The target is a peptidase M10 metallopeptidase domain-containing protein from an Acidobacteriota bacterium.

Target sequence: MTLGAGRAEADGKAVIGQVRLYSPYATTVDRALKGARQRLARPGCQRVFSDFHDAAGRPLQEELERMGATGEEFLGELLFYDGSEGDRCLRGATLAYTFPGSRVVFVCAAEFARSARHDPFLTEAALIHESLHSLGLGENPPTSAAITARVMSRCRQ

Starting minibinder sequence: RRRRRRFGLNEDWSPDQRSQAIAFLLNLIRAIARRGEEDEEEDEEERRAVFEELMAFIEKFFGGMPEFEEVEKKLRKLSASQIREVFRVLQVM

Computed backbone of the complex, before any changes:
Amino acid sequence: MTLGAGRAEADGKAVIGQVRLYSPYATTVDRALKGARQRLARPGCQRVFSDFHDAAGRPLQEELERMGATGEEFLGELLFYDGSEGDRCLRGATLAYTFPGSRVVFVCAAEFARSARHDPFLTEAALIHESLHSLGLGENPPTSAAITARVMSRCRQ
Amino acid sequence: RRRRRRFGLNEDWSPDQRSQAIAFLLNLIRAIARRGEEDEEEDEEERRAVFEELMAFIEKFFGGMPEFEEVEKKLRKLSASQIREVFRVLQVM
């Protein structure tokens, strides 16, 4: 899989084939992904990629620039799989998770769908949050809660 | 301070990182299997070849771990196209 511009070469801003969950949940995740990308089209929300740093101490925005991609385009290149049987989802509090540097995001499908009905912004923020990890943001520090709070602060508009 | 690596297979992972990675791989296999695509490739020889290729690739990172046997068992149940999807995801990063 080619990063950034390679994903876009067929369709421009492609979102196609990203959501690989079982059918009843795929529409919900796709809708949240579109909403999250709309938020990332706004300069205020885009600033979140400069708020966090990878393990080398470089702002995540620099990684995006190295790829030749915006945060919106990068989010559009992630792959979303069903994580419902994983331990992280079985606790019932997690919407999605990934590992630092991974382009795969696992979605806790039932919890995600429920939250999408009541707080669509929270599901959009969760996807943006995971994209930060995919760019190399680690954990401890910062805490997951701190990451979410900053995403919501930047991207609420 | 310890650096976080991006997802991708790494022979130098700590035991904790390796455990997280194999759990991630198992979740990926489960997710791909559950999608239930039209999955029976006609060509069993092709399926076996791609299975052996993937197994050889991941054995360098996970061989000897107790979870590796479960990975093998689950991969044996996948179609050739599903195995290629797992392989593509693991390599493309």

All structures and binding outcomes described here are predicted by computation, and none comes from an experiment.

The first trial makes the replacement Arg4Lys, which is predicted to be neutral. This binder loop position makes no lasting contact with either basic side chain, although the binder settles a little differently. The starting design remains the parent, the best design so far, on which each trial is built.

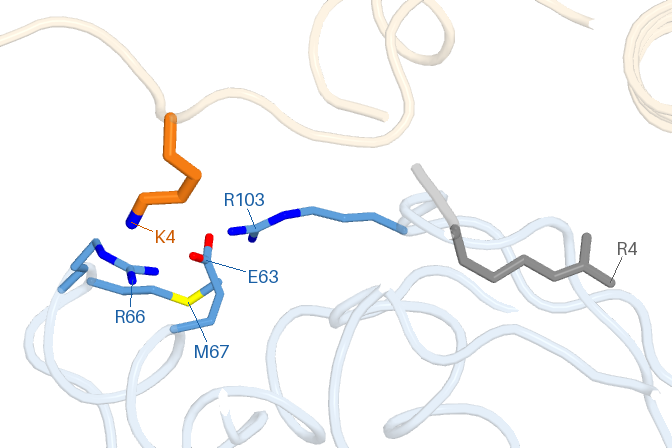
Arg4Lys near target Glu63, Arg66, Met67 and Arg103, with the old binder overlaid on the new pose, the old side chain gray, the new one orange and target residues blue. Only one of the repeated predictions is pictured each time, with dashes for its possible hydrogen bonds; a bond that most other predictions lack is treated as absent in the text.

With Arg35Phe/Glu85Trp, predicted affinity falls sharply. In the parent, binder Arg35 in helix 1 rests against target Arg20 and Leu21, while binder Glu85 in helix 4 forms a salt bridge with target Arg20 and a hydrogen bond with target Tyr81. The doubly aromatic variant cannot be placed reliably, so its contacts are unknown.

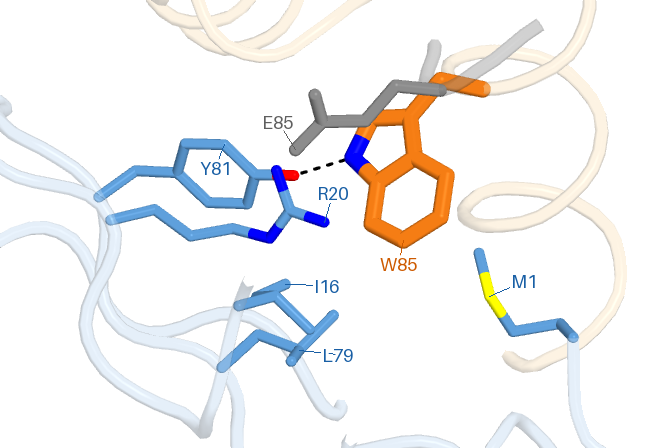
Glu85Trp with target Met1, Ile16, Arg20, Leu79 and Tyr81.

Glu85Met alone is predicted to be severely damaging, and again no dependable complex emerges. Methionine is flexible and similar in length to glutamate, which suggests that the carboxylate is what target Arg20 and Tyr81 require.

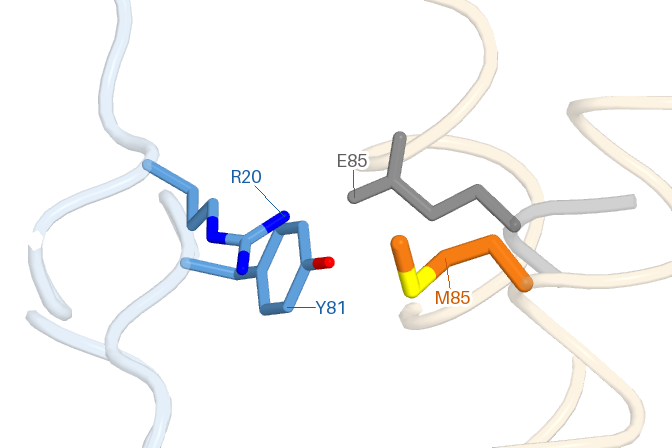
Glu85Met with target Arg20 and Tyr81.

Ala23Glu brings a large increase in predicted affinity. The alanine in binder helix 1 makes no steady contact, whereas glutamate forms a salt bridge with target Arg88 and lies against target Phe99. Its length and charge appear to suit a site where an aromatic ring adjoins a basic group. This variant becomes the parent.

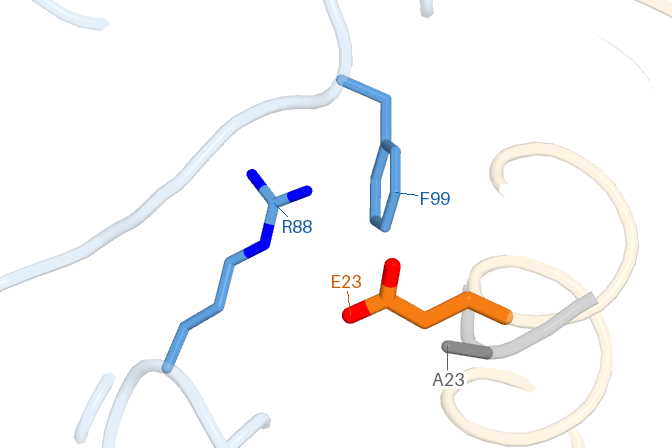
Ala23Glu with target Arg88 and Phe99.

The variant Glu23Asp/Arg35Thr ranks far lower. Aspartate keeps the charge but engages neither target Arg88 nor Phe99, plausibly because it is one methylene too short. Binder Arg35, which in this parent also hydrogen-bonds to the backbone of target Arg20, gives way to a threonine that only grazes target Lys13 and Tyr22. The binder moves, and its Ala31 leaves target Asp82.

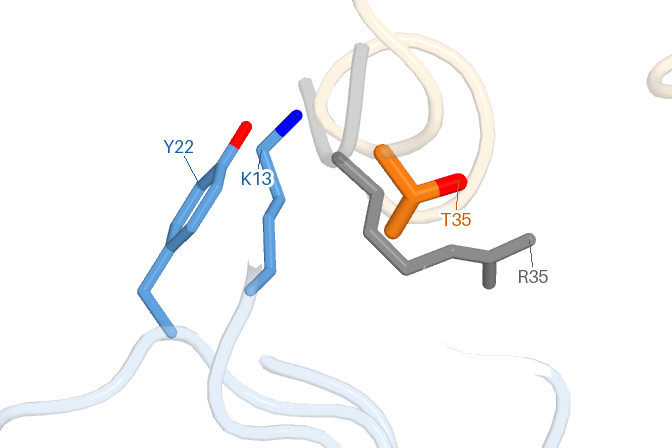
Arg35Thr with target Lys13 and Tyr22, the old binder overlaid on the new pose.

Predicted affinity also drops steeply with Glu23Ala/Arg35Ser/Val92Ala. Alanine at binder position 23 gives up the salt bridge to target Arg88, and Ser35 merely brushes target Arg20 and Tyr22. Position 92, in binder helix 4, is marginally engaged both before and after. Reversing the earlier gain probably explains part of the decline, though the three effects cannot be separated.

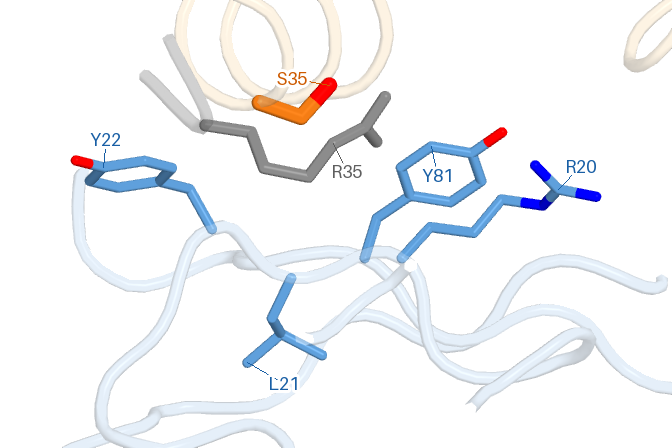
Arg35Ser with target Arg20, Leu21, Tyr22 and Tyr81.

Phe7Met/Arg35Glu is predicted to be strongly deleterious. Binder Glu35 turns a close approach of like charges into a salt bridge with target Arg20, but the backbone hydrogen bond disappears. Met7 keeps none of the contacts that the binder's loop phenylalanine makes with target Phe99, Gly101 and Ser102. As the binder repositions, its Glu23 loses target Arg88 and approaches the like-charged target Asp87. A locally attractive charge pair can thus accompany a poorer interface overall.

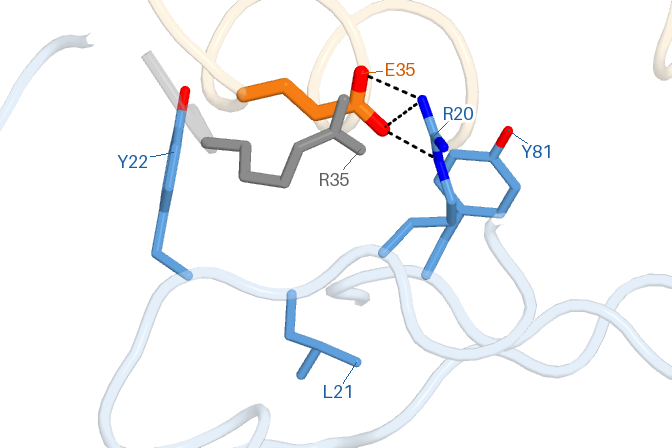
Arg35Glu with target Arg20, Leu21, Tyr22 and Tyr81.

Predicted affinity rises with Arg3Leu/Glu38Pro/Val92Tyr. Binder Tyr92 reaches much farther than valine, lying against target Leu79 and Arg103 and hydrogen-bonding to the backbone of target Glu77, and binder Val89 also gains contact with Leu79. Leucine at binder position 3 removes a positive charge near target Arg66, while loop position 38 stays clear of the target. Added packing and reduced repulsion may both contribute, and all three replacements are carried forward.

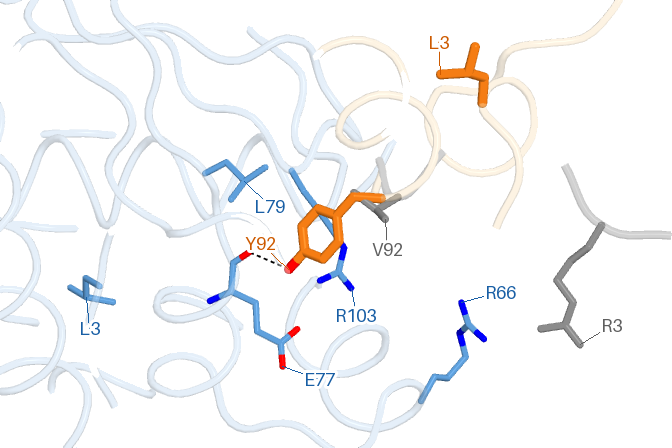
Val92Tyr and Arg3Leu with target Leu3, Arg66, Glu77, Leu79 and Arg103.

Glu23Tyr ranks lower than the new parent. Tyrosine might seem a natural partner for target Phe99, yet it holds neither that ring nor target Arg88, and the displaced binder loses the contact between its Ala31 and target Asp82. Bulk apparently cannot substitute for a well-placed carboxylate.

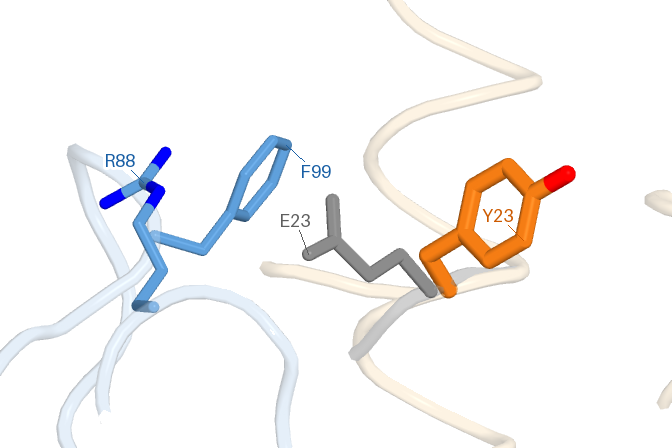
Glu23Tyr with target Arg88 and Phe99.

Leu28Ala/Arg30Gln/Arg88Lys decreases predicted affinity. In binder helix 1, position 28 trades target Tyr81 for Phe106, and Gln30 draws closer to target Glu85. In helix 4, binder position 88 moves from target Ile16 to Leu79. The rearranged complex gains contacts, including binder Trp13 with target Phe99, but these seem not to repay the loss of the Glu23 salt bridge and of binder Phe7's hold on target Phe99 and Ser102.

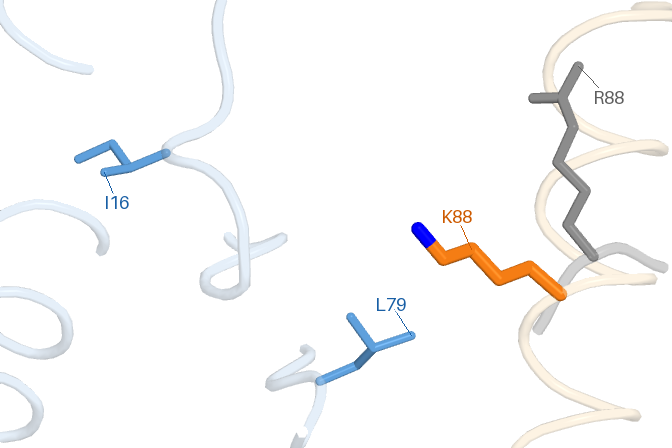
Arg88Lys with target Ile16 and Leu79.

Phe24Gly/Asn27Asp is predicted to be advantageous. Glycine gives up most of the packing of binder Phe24 against target Phe99, Val104 and Phe106, while Asp27 retains the hydrogen bond to target Tyr97 and the contact with Phe106. The binder reseats itself: its Phe7 leaves target Phe99 and Ser102 for Met67, Phe74 and Arg103, and its Tyr92 releases target Glu77. Removing the ring may permit this new fit, but neither replacement is tested alone. Both enter the parent.

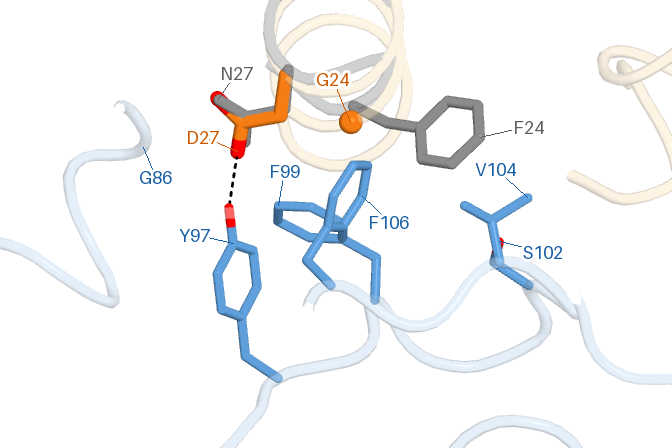
Asn27Asp and Phe24Gly with target Gly86, Tyr97, Phe99, Ser102, Val104 and Phe106.

Arg4Ala/Arg6Asn/Ala21Arg leaves predicted affinity essentially unchanged. Binder loop positions 4 and 6 have no stable partner before or after. Arg21 in binder helix 1 adds a hydrogen bond to the backbone of target Pro100, and the binder's placement alters, with no net benefit. The parent is retained.

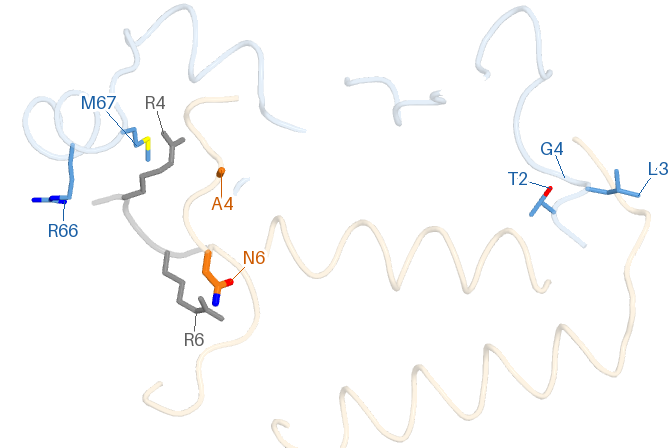
Arg6Asn and Arg4Ala with target Thr2, Leu3, Gly4, Arg66 and Met67.

For Glu85Val, the fall in predicted affinity is large. A short, branched hydrocarbon can offer neither the salt bridge to target Arg20 nor the hydrogen bond to target Tyr81, and no trustworthy binding mode is found. Even the improved parent appears to depend on this glutamate.

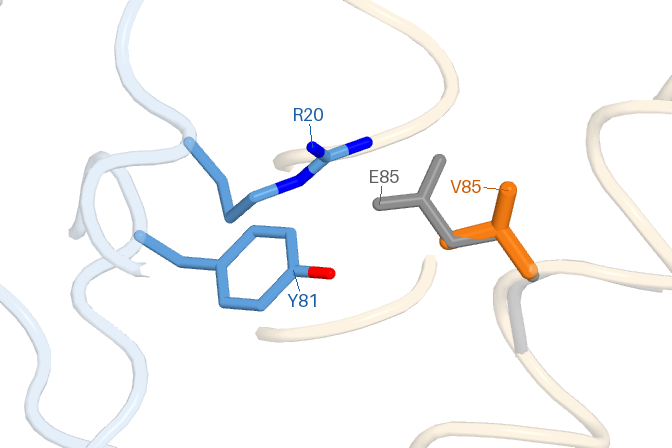
Glu85Val with target Arg20 and Tyr81, the variant overlaid on the earlier design's pose.

Asp27Glu/Arg88Lys/Tyr92Ile ranks much lower. Binder Glu27 keeps the bond to target Tyr97 and adds contact with target Phe99, although binder Gln20 loses that ring and binder Leu28 loses target Phe106. Binder Lys88 still meets target Ile16 but lacks the arginine's hydrogen bond to the backbone of target Ala14. Ile92 scarcely reaches target Leu79 and Arg103, and the parent's backbone-to-backbone bond with Arg103 is gone. The cost may be spread over both helices.

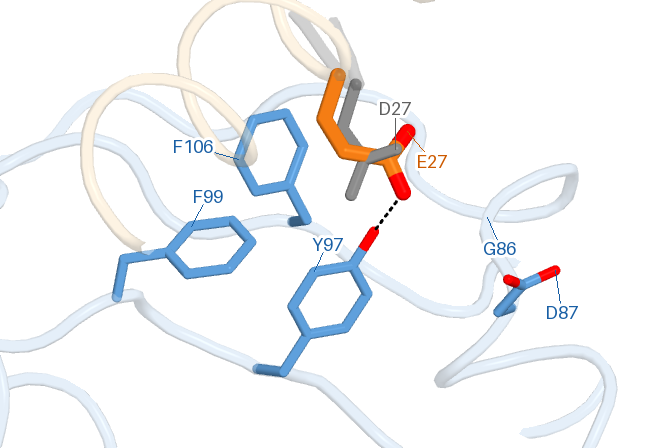
Asp27Glu with target Gly86, Asp87, Tyr97, Phe99 and Phe106.

Arg5Glu/Arg35Gln/Gln91Ile is predicted to be deleterious. Binder Gln35 preserves hydrogen bonding to target Arg20 without the charge repulsion, but lacks the arginine's packing against Arg20 and Tyr22. Binder Glu5 exchanges contact with target Met67 for a backbone hydrogen bond to target Arg103, while Ile91 loses the one made by Gln91. In the altered complex, binder Arg1 pairs with target Glu73, but binder Phe7 leaves target Met67, Phe74 and Arg103, which may be the greater change.

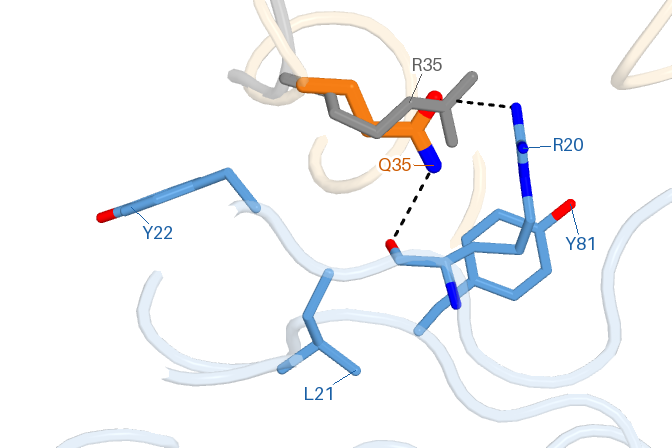
Arg35Gln with target Arg20, Leu21, Tyr22 and Tyr81.

Predicted affinity decreases with Glu23Gly/Arg88Glu/Tyr92Val. Binder Gly23 and Val92 make no persistent contacts, and binder Glu88 abandons target Ala14 and Ile16 for a glancing approach to target Arg20. Binder Phe7 slips from target Met67 and Phe74 back to Phe99. With several anchors removed together, no single one can be blamed.

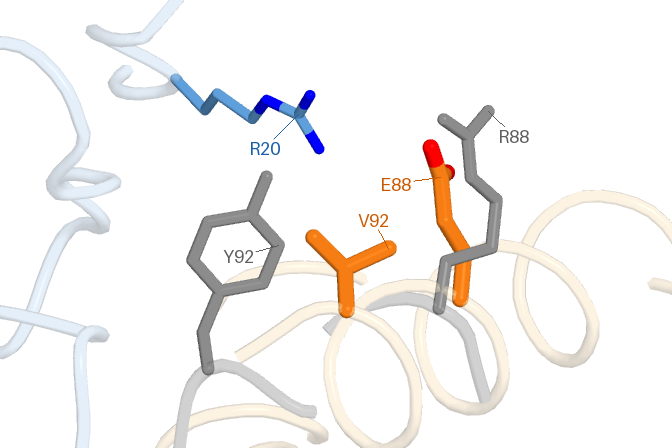
Tyr92Val and Arg88Glu with target Arg20, the old binder overlaid on the new pose.

Leu3Phe/Gln20Arg/Arg88Leu is predicted to be tolerated, without improving on the parent. Binder Phe3 gains contacts with target Met67, Phe74 and Glu77, and arginine at binder position 20 lies against target Phe99 as glutamine does. Binder Leu88 forfeits the hydrogen bond to target Ala14 but meets target Leu3 and Ile16. Gains and losses may cancel, and arginine seems dispensable at binder position 88 in this combination.

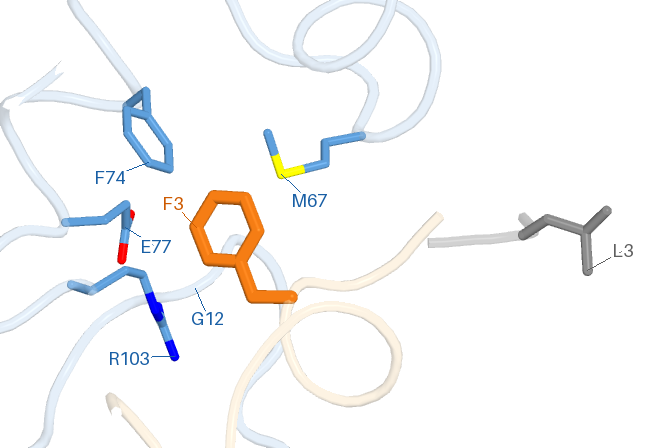
Leu3Phe with target Gly12, Met67, Phe74, Glu77 and Arg103, the old binder overlaid on the new pose.

Arg6Asn/Arg30Lys ranks about level with the parent, which is kept. Binder position 6 again has no steady partner. Lys30 preserves the positive charge and sits more closely against target Glu85, a change that seems too small to matter.

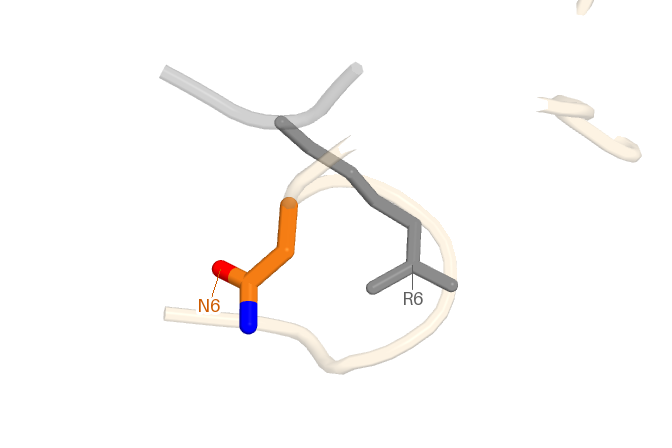
Arg6Asn, with no target residue near enough to be drawn.

The best design overall is the parent established in the eleventh trial, carrying Arg3Leu/Ala23Glu/Phe24Gly/Asn27Asp/Glu38Pro/Val92Tyr. It ranks far higher than the starting design, and its interface is predicted with confidence.

Final minibinder sequence: RRLRRRFGLNEDWSPDQRSQAIEGLLDLIRAIARRGEPDEEEDEEERRAVFEELMAFIEKFFGGMPEFEEVEKKLRKLSASQIREVFRVLQYM

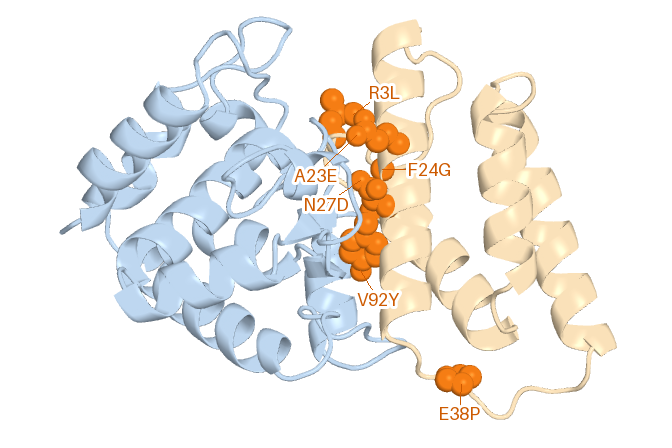
The whole final complex, with the target pale blue, the binder pale orange and side chains that differ from the start as orange spheres.

The predictions most clearly favor two binder glutamates: Glu85, facing target Arg20 and Tyr81, and Glu23, spanning target Arg88 and Phe99. Around them, binder Leu28, Ala31, Ile32 and Val89 cover target Tyr81 with nonpolar side chains, and binder Arg34 pairs with target Asp82 and Glu85, though none of these is tested singly. Evidence from combined replacements favors a short hydrogen-bonding side chain at binder position 27 for target Tyr97, glycine at 24 alongside Asp27, phenylalanine at 7 against target Met67 and Phe74, and tyrosine at 92 against target Leu79 and Arg103.

The predictions disfavor hydrophobic residues at binder position 85 and shorter or aromatic ones at 23. They also caution against replacing binder Arg35 despite its proximity to target Arg20, since every variant lacking it ranks lower, albeit always with other changes. Binder positions 4 and 6 appear permissive, and new peripheral contacts bring no predicted gain where the established anchors are displaced.